Researcher: The target is phage tail assembly chaperone G from Vagococcus salmoninarum: MSKIKEFKLELFDEKTEGVETITVHKFVSTGDLYETIEVAERFENPELTFKEQIDTAMGVITSVFGGQKTSDGKKVDAKLIKERLSSEDFMTVAQEIIMIKTGQDPNWTPPVAN

The starting design is an 84-residue minibinder: SEAEALARSNRRNLRKLRRLRRLARQAPPVFRAFYVGQFKINAYKFQTRLEAIDAQDPSPEVRAAIRRGQRRLRELHALVMAEQ

Co-folded model of the target and the binder:
Amino acid sequence: MSKIKEFKLELFDEKTEGVETITVHKFVSTGDLYETIEVAERFENPELTFKEQIDTAMGVITSVFGGQKTSDGKKVDAKLIKERLSSEDFMTVAQEIIMIKTGQDPNWTPPVAN
Amino acid sequence: SEAEALARSNRRNLRKLRRLRRLARQAPPVFRAFYVGQFKINAYKFQTRLEAIDAQDPSPEVRAAIRRGQRRLRELHALVMAEQ
Repeated sequence: MSKIKEFKLELFDEKTEGVETITVHKFVSTGDLYETIEVAERFENPELTFKEQIDTAMGVITSVFGGQKTSDGKKVDAKLIKERLSSEDFMTVAQEIIMIKTGQDPNWTPPVAN
Repeated sequence: SEAEALARSNRRNLRKLRRLRRLARQAPPVFRAFYVGQFKINAYKFQTRLEAIDAQDPSPEVRAAIRRGQRRLRELHALVMAEQ
């Protein structure tokens, strides 16, 4: 079993009018786990506004993809994510990163009673 | 008692899960997948804790509280999956 996890981010590519997929292979350290648990606990706060949720999710995405390069040579950062990541994908990408970093199986179901 | 303390803990966890279900149903569509994901994380944590307690060979009263919590978790999880 690989200790290296794979993360994918789909960004709109203006030249092809299609999607460019950026793939990051990254070791998820114990420090990453601690940080990710803190983020997950923040989302449990019932007083978070939608803006605070979006800002927190941006931090999750940039923690993995920040500093990567697009095929047109642009550095991935919050500004580029705001410009090129579909609004429909934004929160989903953040949640997928959280699940990968915490080792959660997105298909897990509770056991059936005997 | 230990069984009463567990029952209270179960109610707190279920209240959180029900809130996440409401958020998933009522939030703008762009947030729905996120709230369903948060529901799944908390459902897993709750089930895992109940399994850990069950593994300690608890009294019949504590085991009954575990089974009630697991049943209610399964019911709520099924609703969320159907609404997804």

How does it sit?

Modeller: All structures and binding effects here are computed predictions, not laboratory measurements. The binder's second helix makes most contacts, running from a hydrophobic patch around target F43, F50 and M91 to the proline-rich tail around W108. Helix 3 also meets that tail, while K16 in helix 1 forms a salt bridge with target E44.

Researcher: The first round is Y44L, replacing a helix 2 tyrosine that rests against target Q104 and W108. What does it do to the strength of the complex?

Modeller: It is predicted to weaken it. No reliable binding arrangement emerges; leucine probably cannot replace a broad ring against tryptophan.

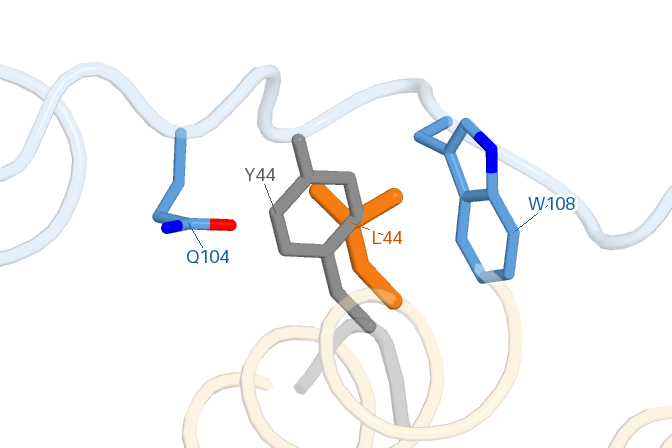
Y44L near target Q104 and W108, with the old side chain gray, the new one orange and target residues blue. In every panel, a dashed line is a polar contact in that particular model; the text goes by what most predictions agree on, which may be fewer bonds.

Researcher: Q47, a turn along, touches target W108 and P111. Would I regret ordering Q47W?

Modeller: Not really; predicted binding is about unchanged. Tryptophan adds target P110, and binder R74 gains a hydrogen bond to target P111's backbone, without evident benefit. Glutamine stays.

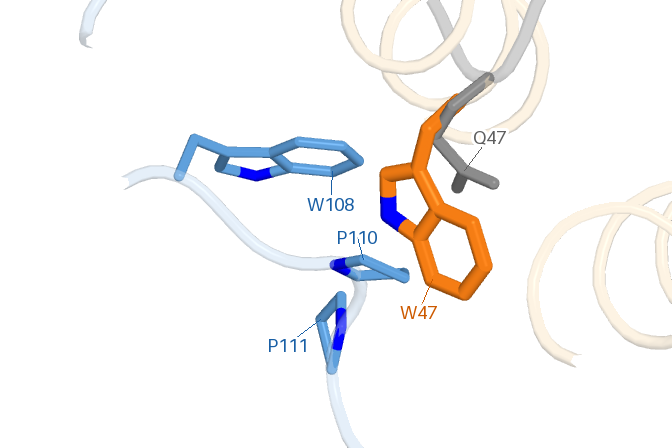
Q47W beside target W108, P110 and P111.

Researcher: I41 in helix 2 lies against target Q104. What does I41H do to binding?

Modeller: It weakens predicted binding, leaving the binder's placement uncertain. A polar ring may suit this spot less than a branched hydrocarbon.

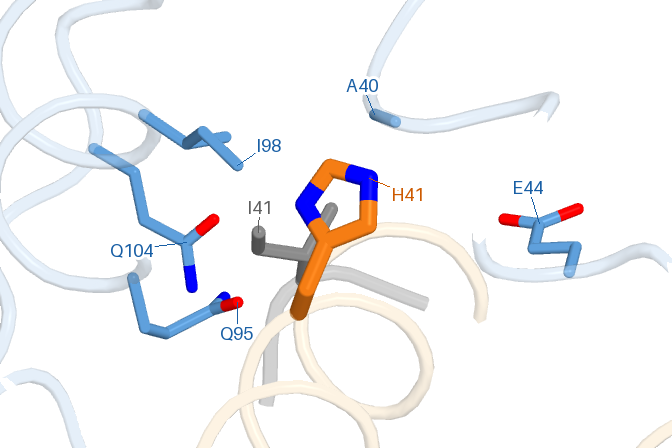
I41H among target A40, E44, Q95, I98 and Q104.

Researcher: F31, early in helix 2, nestles against target F50, I54 and M91. Would you expect F31I to destabilise the complex?

Modeller: Yes, it is likely destabilised, with no dependable docking predicted. Isoleucine is hydrophobic too, so the ring's size and shape probably matter.

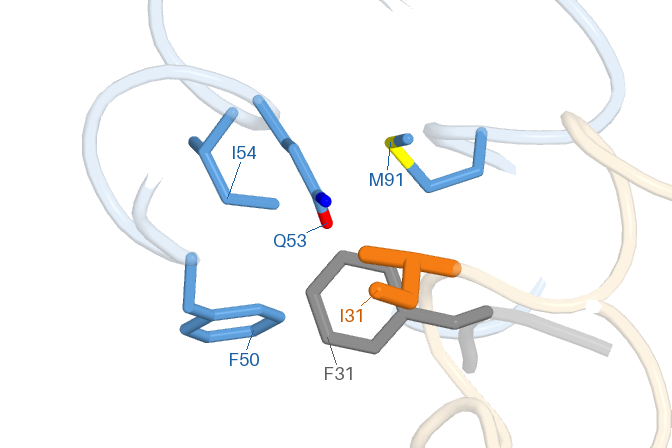
F31I with target F50, Q53, I54 and M91.

Researcher: A43 in helix 2 just grazes target W108. How does A43L affect the complex's strength?

Modeller: The modelled complex is weaker and its geometry unclear. There may be too little room for leucine.

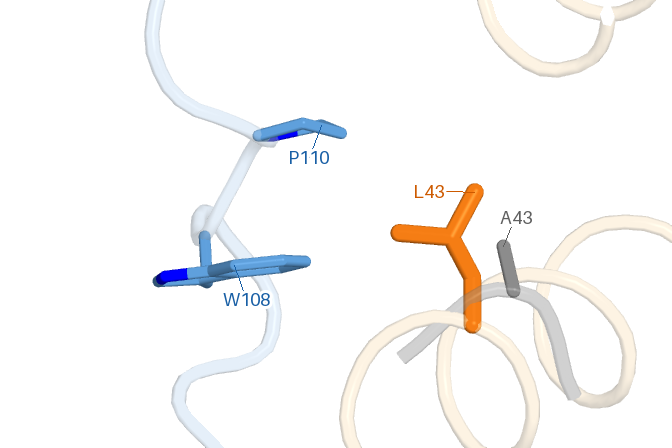
A43L near target W108 and P110.

Researcher: E51, further along that helix, hardly reaches target P111. Is E51P an order I'd regret?

Modeller: Probably; predicted binding gets worse. The new contacts are uncertain, though proline lacks a backbone NH and could distort the helix.

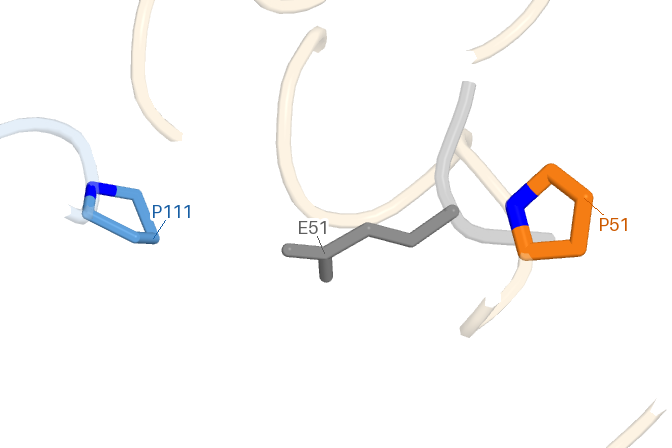
E51P beside target P111.

Researcher: V30, near the start of helix 2, brushes target S87 and M91. What happens to binding with V30G?

Modeller: Nothing notable is predicted. Glycine skims target M91 and T92, suggesting a peripheral position. The baseline keeps valine.

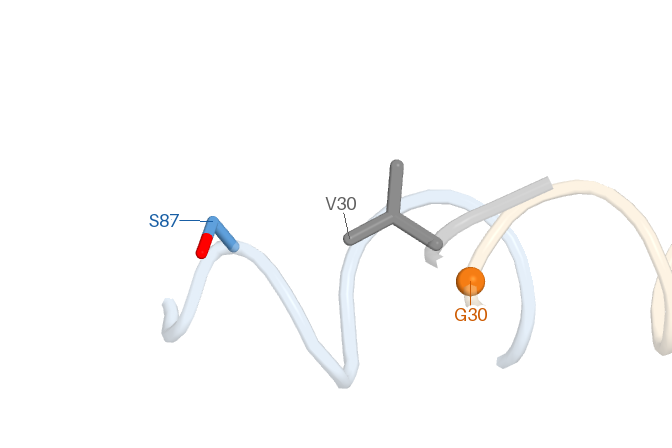
V30G near target S87.

Researcher: Back to E51 and its glancing contact with target P111. Should E51R destabilise the complex?

Modeller: Yes, that is the prediction, and no clear placement results. Arginine suits helices, so distortion alone cannot readily explain both E51 changes. Losing the negative charge may matter, but the contacts don't explain it.

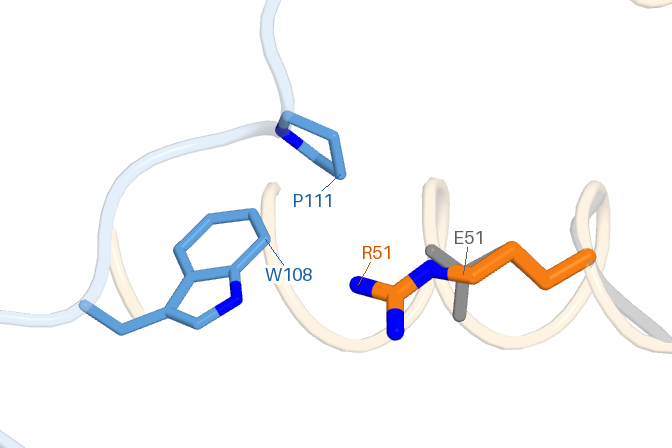
E51R laid onto the earlier design's pose, with target W108 and P111.

Researcher: G37, midway along helix 2, scarcely meets target Q95. What does G37D do to the complex's strength?

Modeller: It lowers it in the prediction, with no trustworthy fit. Where the helix passes close to the target, a charged side chain may be hard to accommodate.

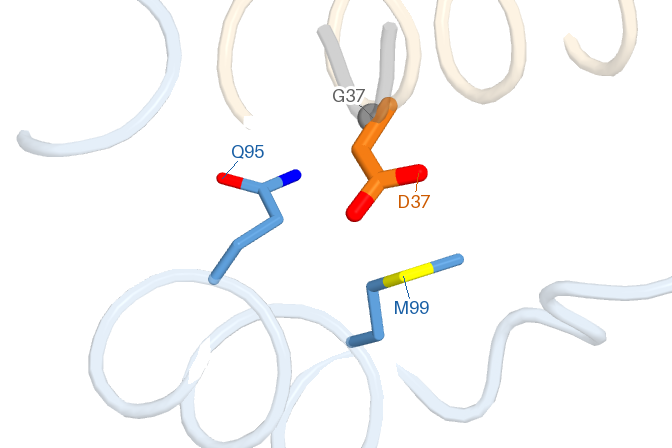
G37D beside target Q95 and M99.

Researcher: R74 in helix 3 lies along target P110, V112 and A113. Would I regret ordering R74F?

Modeller: Not really; expected binding is similar. The ring meets target P111, V112 and A113, apparently an even trade, so arginine stays.

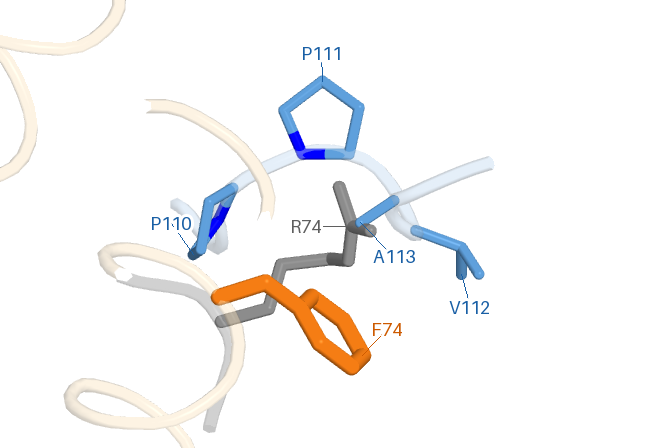
R74F with target P110, P111, V112 and A113.

Researcher: K40 in helix 2 hydrogen-bonds to the backbone of target P106. What does K40V do to binding?

Modeller: Computed binding weakens, and the interface is unresolved. Valine's short, nonpolar side chain cannot donate that bond, which may help secure the tail.

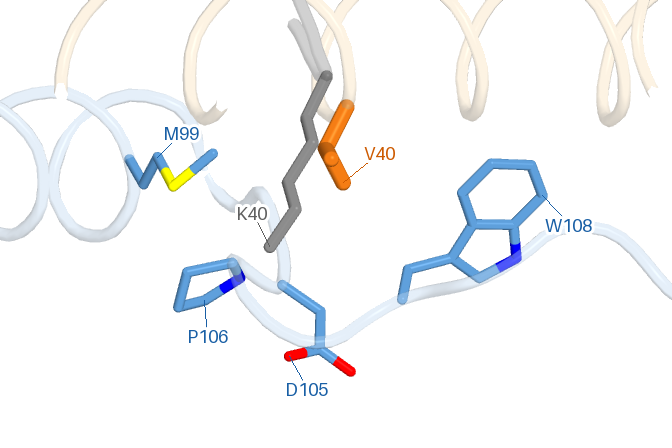
K40V among target M99, D105, P106 and W108.

Researcher: K40Y replaces the same partner of target P106. Would you expect destabilisation?

Modeller: Yes, the complex is predicted to be less stable, again without a settled arrangement. Both replacements suggest that lysine's flexible reach and charged tip matter.

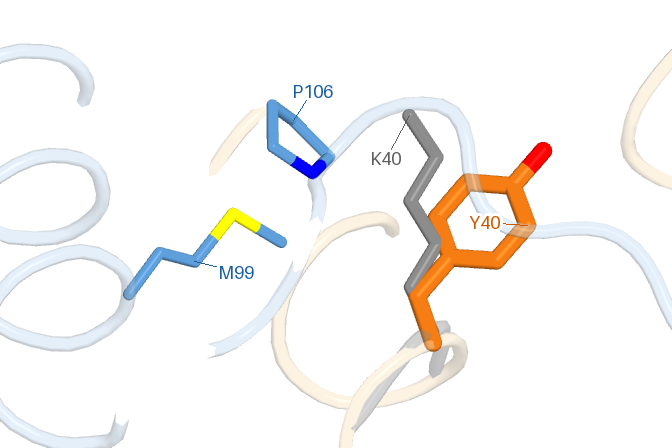
K40Y laid onto the earlier design's pose, with target M99 and P106.

Researcher: R74Y revisits the arginine against target P110, V112 and A113. What does it do to the complex's strength?

Modeller: Nothing notable in the prediction. Tyrosine touches target P111 and V112, while binder L73 picks up target P110. Several large side chains seem to serve here. The starting design remains the baseline.

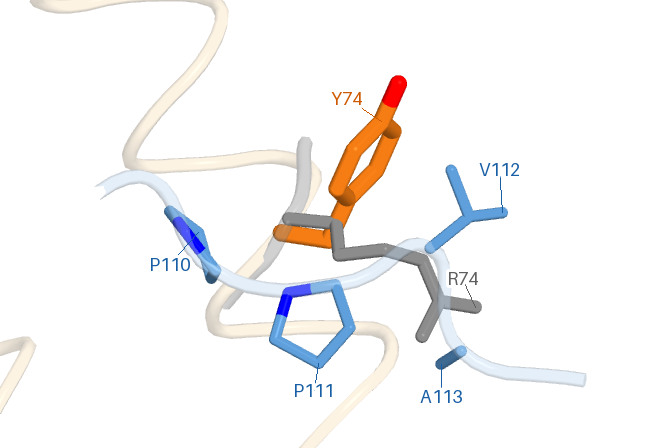
R74Y with target P110, P111, V112 and A113.

Researcher: H77 in helix 3 rests on target T109 and P110. Is H77F something I'd regret ordering?

Modeller: No, it improves predicted binding and joins the baseline. Phenylalanine keeps those contacts and adds target W108; its nonpolar ring probably suits the tryptophan and proline surface better.

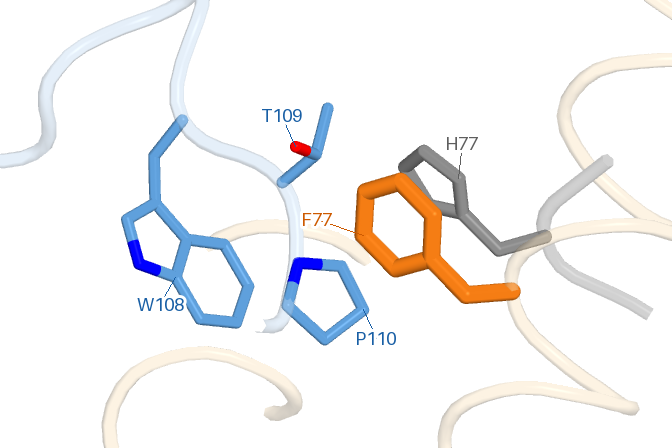
H77F beside target W108, T109 and P110.

Researcher: F34 in helix 2 sits against target F43, M91, Q95 and I98. What does adding F34N do to binding?

Modeller: It greatly strengthens predicted binding and is carried forward. Asparagine still touches target F43 and hydrogen-bonds to target Q53 and Q95. Binder A33 now meets target M91 and T92, and binder Q38 shifts from target A40 to F43. Binder K16 and I41 lose their packing against target E44 and Q104, respectively. The smaller amide probably satisfies the glutamines bordering this hydrophobic patch while letting the helix settle closer.

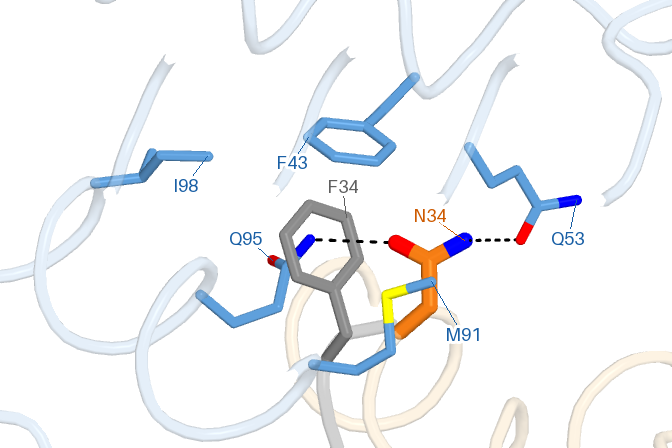
F34N among target F43, Q53, M91, Q95 and I98.

Researcher: In this baseline, N42 on helix 2 hydrogen-bonds to target E44. Would you expect N42K to destabilise the complex?

Modeller: No, predicted stability stays about level. Lysine lies against target E44 and forms a salt bridge, but binder K16 loses its own, and binder Q38 loses a backbone hydrogen bond to target Q95. Gains and losses seem to cancel, so asparagine stays.

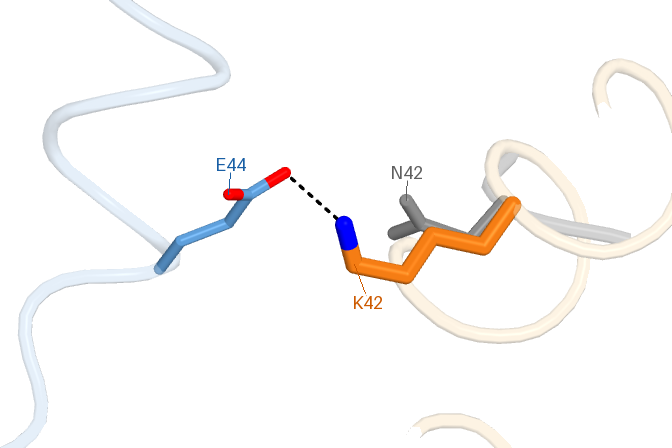
N42K beside target E44.

Researcher: Which design is best overall?

Modeller: The one carrying H77F and F34N, predicted to bind far better than the start, with a well-defined interface: SEAEALARSNRRNLRKLRRLRRLARQAPPVFRANYVGQFKINAYKFQTRLEAIDAQDPSPEVRAAIRRGQRRLRELFALVMAEQ

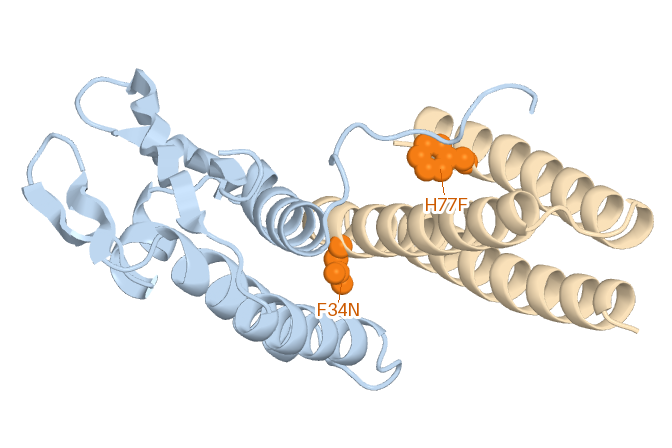
The final complex, with the target pale blue, the binder pale orange and the side chains changed by F34N and H77F as orange spheres.

Researcher: What does this target want from a binder?

Modeller: Against the target's helices, the predictions favor an aromatic ring at binder position 31 and a small hydrogen-bonding amide at 34, reaching target Q53 and Q95. Toward the tail, they favor lysine at binder position 40, hydrophobic isoleucine at 41, and tyrosine at 44 and phenylalanine at 77, both against target W108.

They argue against aspartate at binder G37, extra bulk at A43, and proline or arginine at E51, although these positions make little contact. Binder positions 30, 47 and 74 tolerate the changes tried without predicted gain, as does 42, where lysine takes over an existing salt bridge to target E44.